Designing a minibinder against a rubrerythrin domain protein

Tryptophan is the most distinctive residue of this site on a rubrerythrin diiron-binding domain-containing protein, where it lies among aliphatic side chains, charged groups and loops. The starting design was a helical minibinder of 66 residues. All structures and effects below were computed by predicting and comparing complexes, and none was measured.

Target sequence: MNSTETILTDIEKKLDSLRKLYLEAKGKVFHPLCQKVFEVLAKEKEKHLERIKEIKASMKKGKSWIVDRWLWDVGQGIPNPLTRLSEFSNLPLCTAEELKWLDETMEKEEKFYHFMDEKVKKALQPLVKRFYLSLAYESRGCYLLLLETKDCLAHPELWQQRIEAVFIDGV

Starting binder sequence: SEEEEELAEENEFAAAFLNLLRERLAEEFGITGSPSEIVDAALENFDLPFERDDFKYVIAYEEARQ

Each mutant was built on the current lead, initially the starting design, and compared with it.

1. L20S replaced a leucine in the binder's first helix that rested against target E54. The mutant was predicted to be affinity-enhancing and became the current lead. The binder shifted, bringing S20 against target S64 and binder E6 into a salt bridge with target K119. A small polar residue may suit this polar neighbourhood, though the gain could belong to the new pose as a whole.

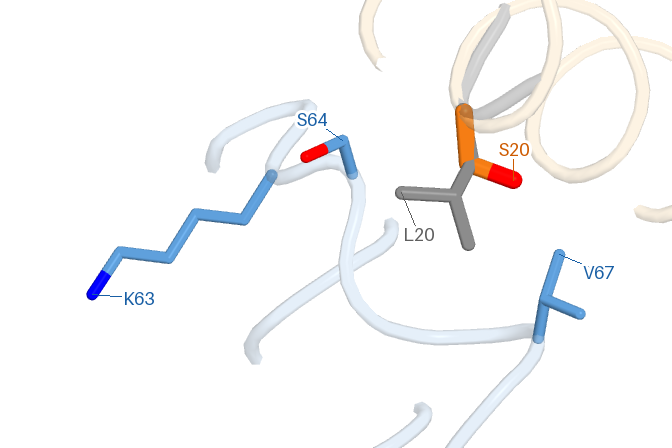
L20S near target K63, S64 and V67, with the old binder overlaid on the new pose, the old side chain gray, the new one orange and target residues blue. Only one of the repeated predictions is pictured each time, with dashes for its possible hydrogen bonds; some don't hold up in repeat predictions, and the text doesn't count them.

2. E10R reversed the charge of a first-helix glutamate that hydrogen-bonded to the backbone of target L124 and Q125. The predicted binding outlook was strongly negative, and the mutant was dropped. No reliable pose emerged. A carboxylate can accept hydrogen bonds from a loop's backbone amides, which arginine's side chain probably could not do.

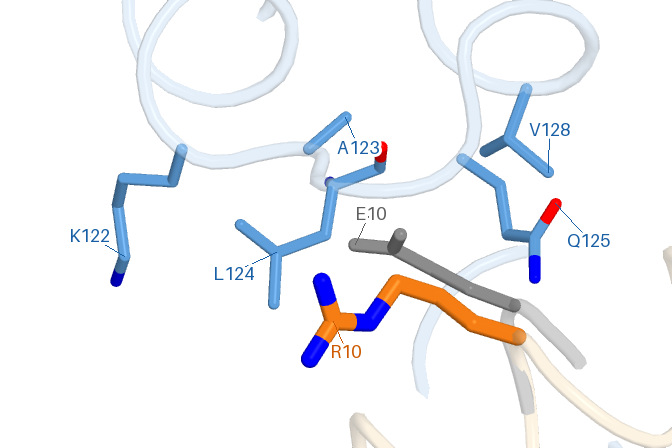
E10R overlaid on the lead's pose, beside target K122 through Q125 and V128.

3. F13L+Y57D changed a first-helix phenylalanine nestled among target I55, M59, V128 and F131, and a third-helix tyrosine touching target L124 and P126. In the model, the pair left the binder no better or worse at binding, so the lead stood. L13 filled much the same hydrophobic pocket, and D57 still reached target P126, suggesting that neither ring was indispensable.

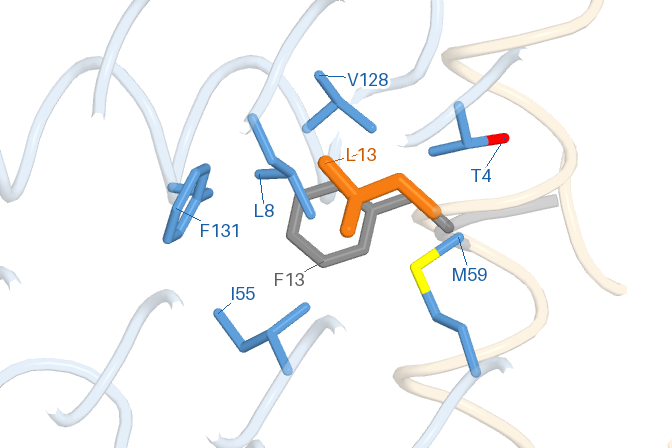
F13L among target T4, L8, I55, M59, V128 and F131.

4. R24L+P49M removed the first helix's salt bridge to target D68 and a loop proline that touched target L71 and made a backbone hydrogen bond to target R130. The binder was predicted to be no more or less sticky, and neither substitution was kept. L24 lay against target D68, while M49 reached target V74 and S134. New packing may have offset the lost polar bonds.

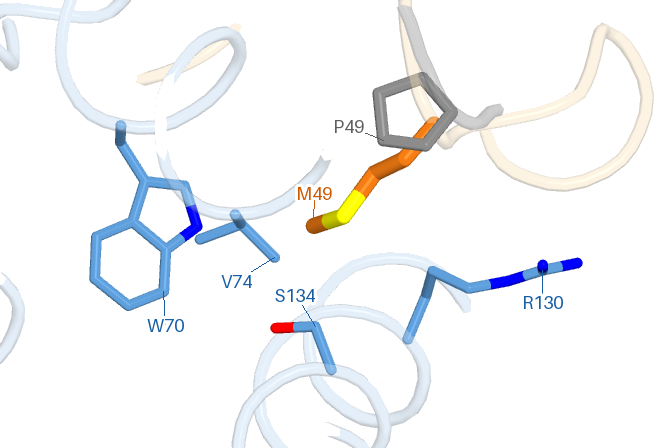
P49M near target W70, V74, R130 and S134, with the old binder overlaid on the new pose.

5. L48I altered a binder loop residue that only grazed target V67. This form performed on a par with the current lead in predicted binding and was set aside. I48 made no lasting contact, so its shape probably mattered little.

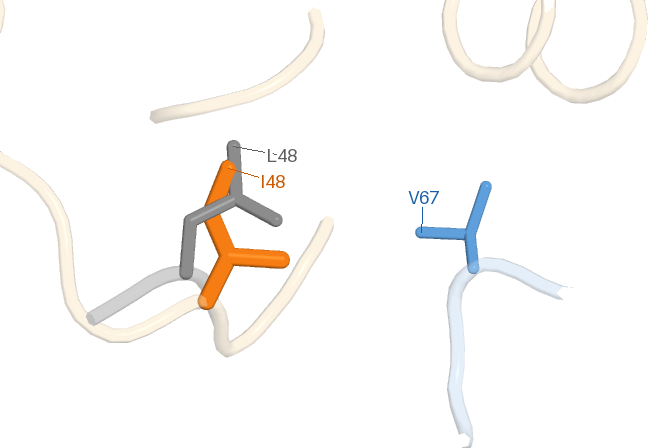
L48I near target V67.

6. E6Q+E9I removed two first-helix charges: E6 paired with target K119, and E9 hydrogen-bonded to the backbone of target I7. The mutant was expected to associate more readily and became the current lead. Q6 hydrogen-bonded to the backbone of target K122 and touched target L124, while I9 lay along target N2, S3 and T4. Neutral side chains may have fitted these surfaces better, but neither substitution could be credited alone.

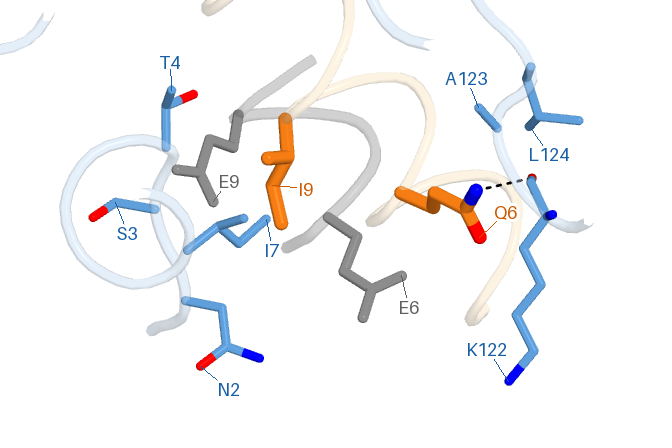
E6Q+E9I with target N2, S3, T4, I7 and K122 through L124.

7. A14W put the largest side chain in place of a first-helix alanine lying against target Q125 and L127. It was predicted to be severely affinity-lowering and was discarded. The model could not place the binder with confidence, probably because the indole needed more room than the interface offered.

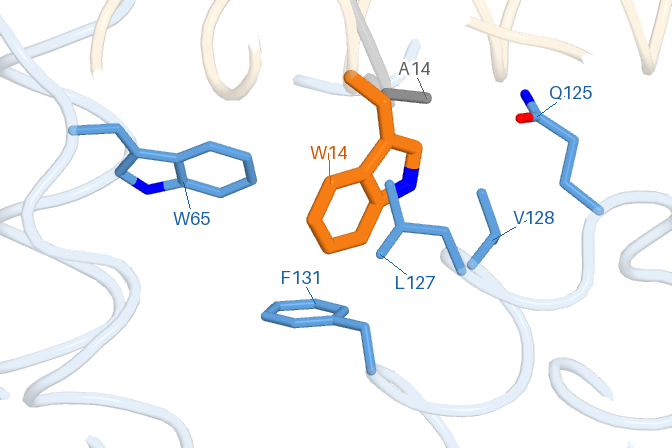
A14W near target W65, Q125, L127, V128 and F131.

8. E12K+A14G took away that same alanine's methyl group and reversed the charge of binder E12, which hydrogen-bonded to target T4 and touched target M59. The computed binding outlook was negative, leaving the lead unchanged. Both new residues made only fleeting contact, and binder Q6 lost its hydrogen bond. Lost packing, glycine's tendency to loosen helices or the charge reversal could each have contributed.

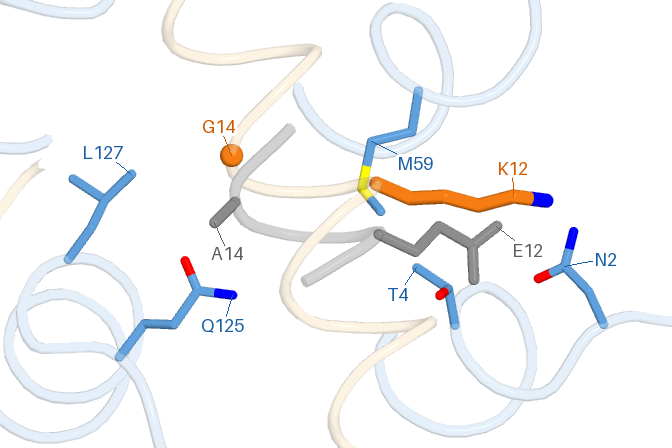
E12K+A14G with target N2, T4, M59, Q125 and L127.

9. R24Q neutralized a binder arginine that, in this lead, only brushed target S64, I66 and V67. Modelled binding appeared no better or worse, and the arginine stayed. Q24 touched target I66 and hydrogen-bonded to the backbone of target V67. Together with mutant 4, this suggested a permissive position.

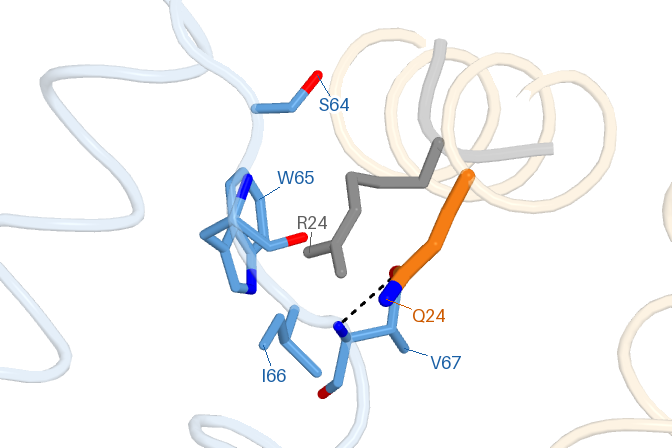
R24Q beside target S64, W65, I66 and V67.

10. E10R+F50W combined the charge reversal at the target's L124 and Q125 backbone with enlargement of a binder loop phenylalanine that contacted target W70, L71, L127 and R130. The pair made the binder far less sticky in the prediction and was rejected. No dependable pose was found. E10R had done this alone, so the result said little about F50W.

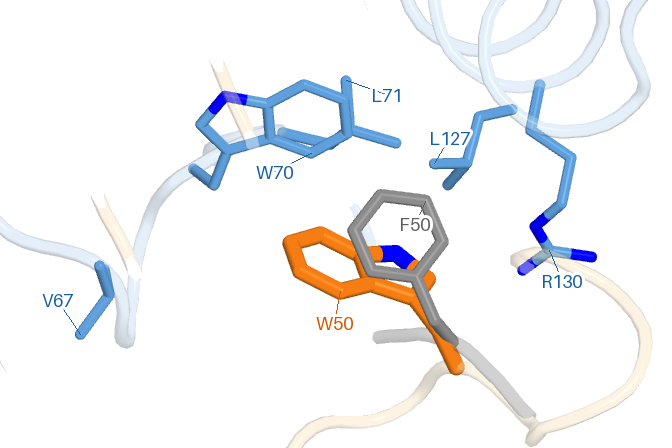
F50W overlaid on the lead's pose, among target V67, W70, L71, L127 and R130.

11. Q6F replaced the binder glutamine that hydrogen-bonded to the backbone of target K122 and touched target L124. This form bound worse than the current lead in the model and was not kept. F6 touched both residues but could not make the hydrogen bond, and the ring apparently did not compensate.

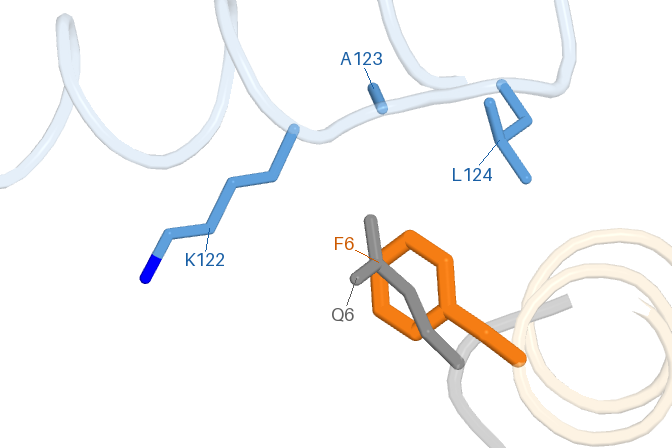
Q6F beside target K122, A123 and L124.

12. F50W alone enlarged the binder ring seated against target W70, L71, L127 and R130. The mutant was predicted to associate less readily, so phenylalanine remained. W50 retained target L127 and R130 but lost W70 and L71, suggesting that the larger ring could not settle into the same space.

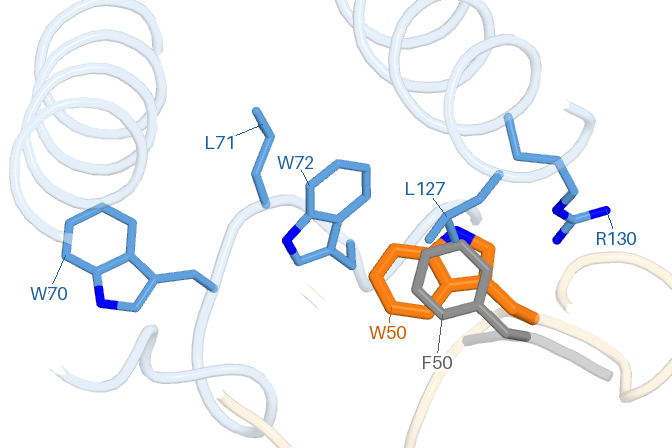
F50W among target W70, L71, W72, L127 and R130.

13. A16V added bulk to a first-helix alanine resting on target M59. It was predicted to be strongly affinity-enhancing and became the current lead. V16 touched the same methionine, while binder Q6 gained target M1 and binder P49 gained target R130; a few other contacts were lost. Valine may have fitted the flexible, nonpolar methionine more snugly, although the contacts did not explain so large a gain.

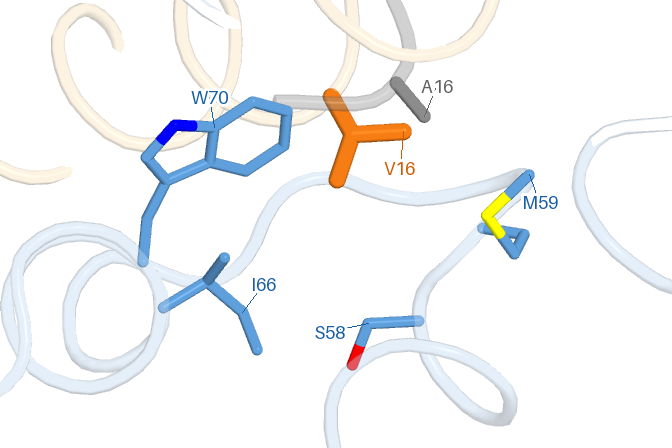
A16V near target S58, M59, I66 and W70.

14. L21H placed a polar ring where a first-helix leucine met target V67. The predicted binding outlook was sharply negative, and the lead was retained. H21 held no consistent contact, and binder F13 lost touch with target W70. Histidine was probably a poor partner for this hydrophobic patch.

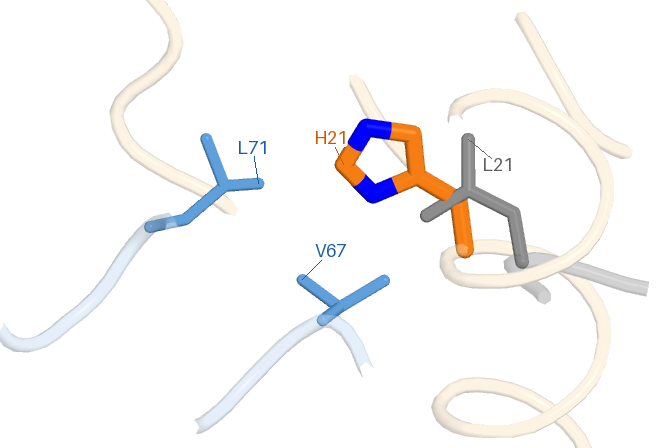
L21H near target V67 and L71.

15. L7Y+S20N enlarged two first-helix residues, a leucine against target L124 and Q125 and a serine against target I66. In the model, the pair left the binder much worse at binding, and both were dropped. N20 gained hydrogen bonds to the backbone of target S64 and I66, but Y7 lost target Q125, and binder Q6 and I9 lost target M1. Extra bulk at either position may have unseated the helix despite the new bonds.

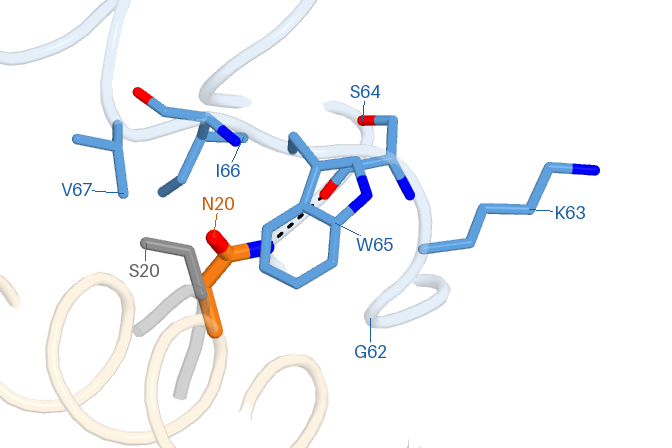
S20N beside target G62 through V67.

16. F17N+E23I changed a first-helix phenylalanine surrounded by target V67, W70, L71 and L127, and a glutamate touching target S64. The binder was computed to be far less sticky, and the lead stood. The complex had no trustworthy pose. Putting a small amide in a hydrophobic cluster seemed the likelier cause, though neither substitution was tested separately.

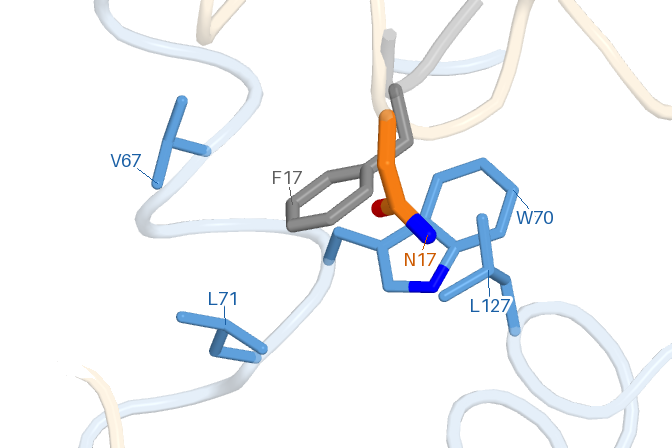
F17N overlaid on the lead's pose, among target V67, W70, L71 and L127.

17. Q6I+I9E replaced the binder glutamine bonded to the backbone of target K122 and restored glutamate where the binder's isoleucine touched target M1. This form performed far worse than the current lead in predicted binding and was discarded. I6 kept only target L124, while E9 touched target N2 and hydrogen-bonded to target S3. Losing the backbone bond and the methionine packing probably outweighed that new bond.

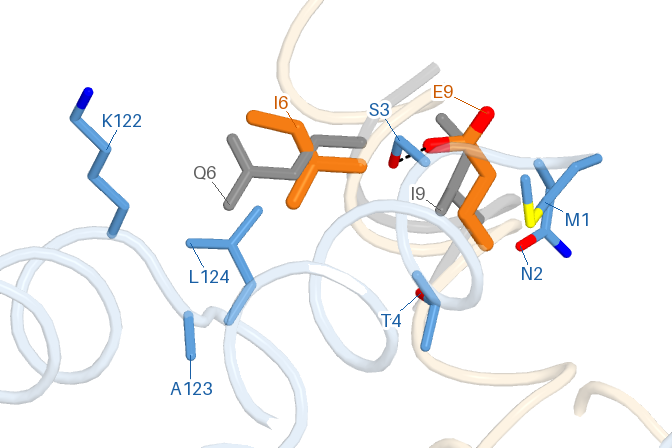
Q6I+I9E with target M1 through T4 and K122 through L124.

The best design overall was mutant 13, carrying E6Q+E9I+A16V+L20S. It was predicted to bind far better than the start, with a confidently modelled interface.

Final binder sequence: SEEEEQLAIENEFAAVFLNSLRERLAEEFGITGSPSEIVDAALENFDLPFERDDFKYVIAYEEARQ

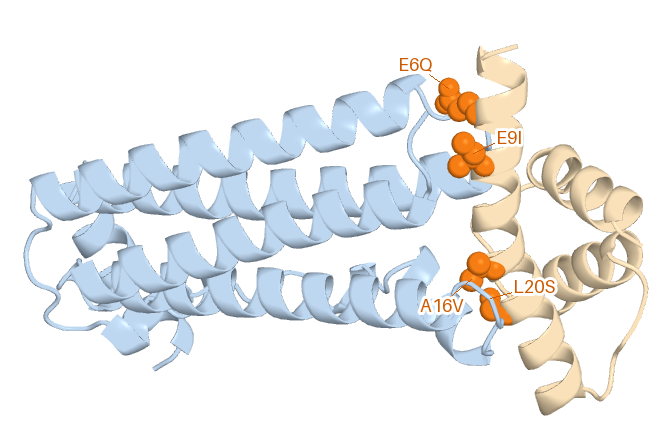
The final complex, with the target pale blue, the binder pale orange and side chains that differ from the start as orange spheres.

The predictions favored a hydrophobic face on the binder's first helix: F13 in the pocket around target I55, V128 and F131, V16 on target M59, F17 against target W70, L71 and L127, and L21 on target V67. Binder F50 completed this core from the loop, and alanine suited the narrow space at position 14. Beside the core, they favored binder E10 and Q6 bonding to the backbone of the target's K122 to Q125 loop, I9 near the target's N-terminus, and a small serine at position 20.

Binder positions 24, 48, 49 and 57 tolerated the changes tried, as did position 13 with leucine. The predictions argued against arginine at 10, tryptophan at 14 or 50, histidine at 21 and nonpolar residues at 6. On evidence from paired substitutions only, they also disfavored a polar residue at 17, glutamate at 9 and added bulk at 7 and 20.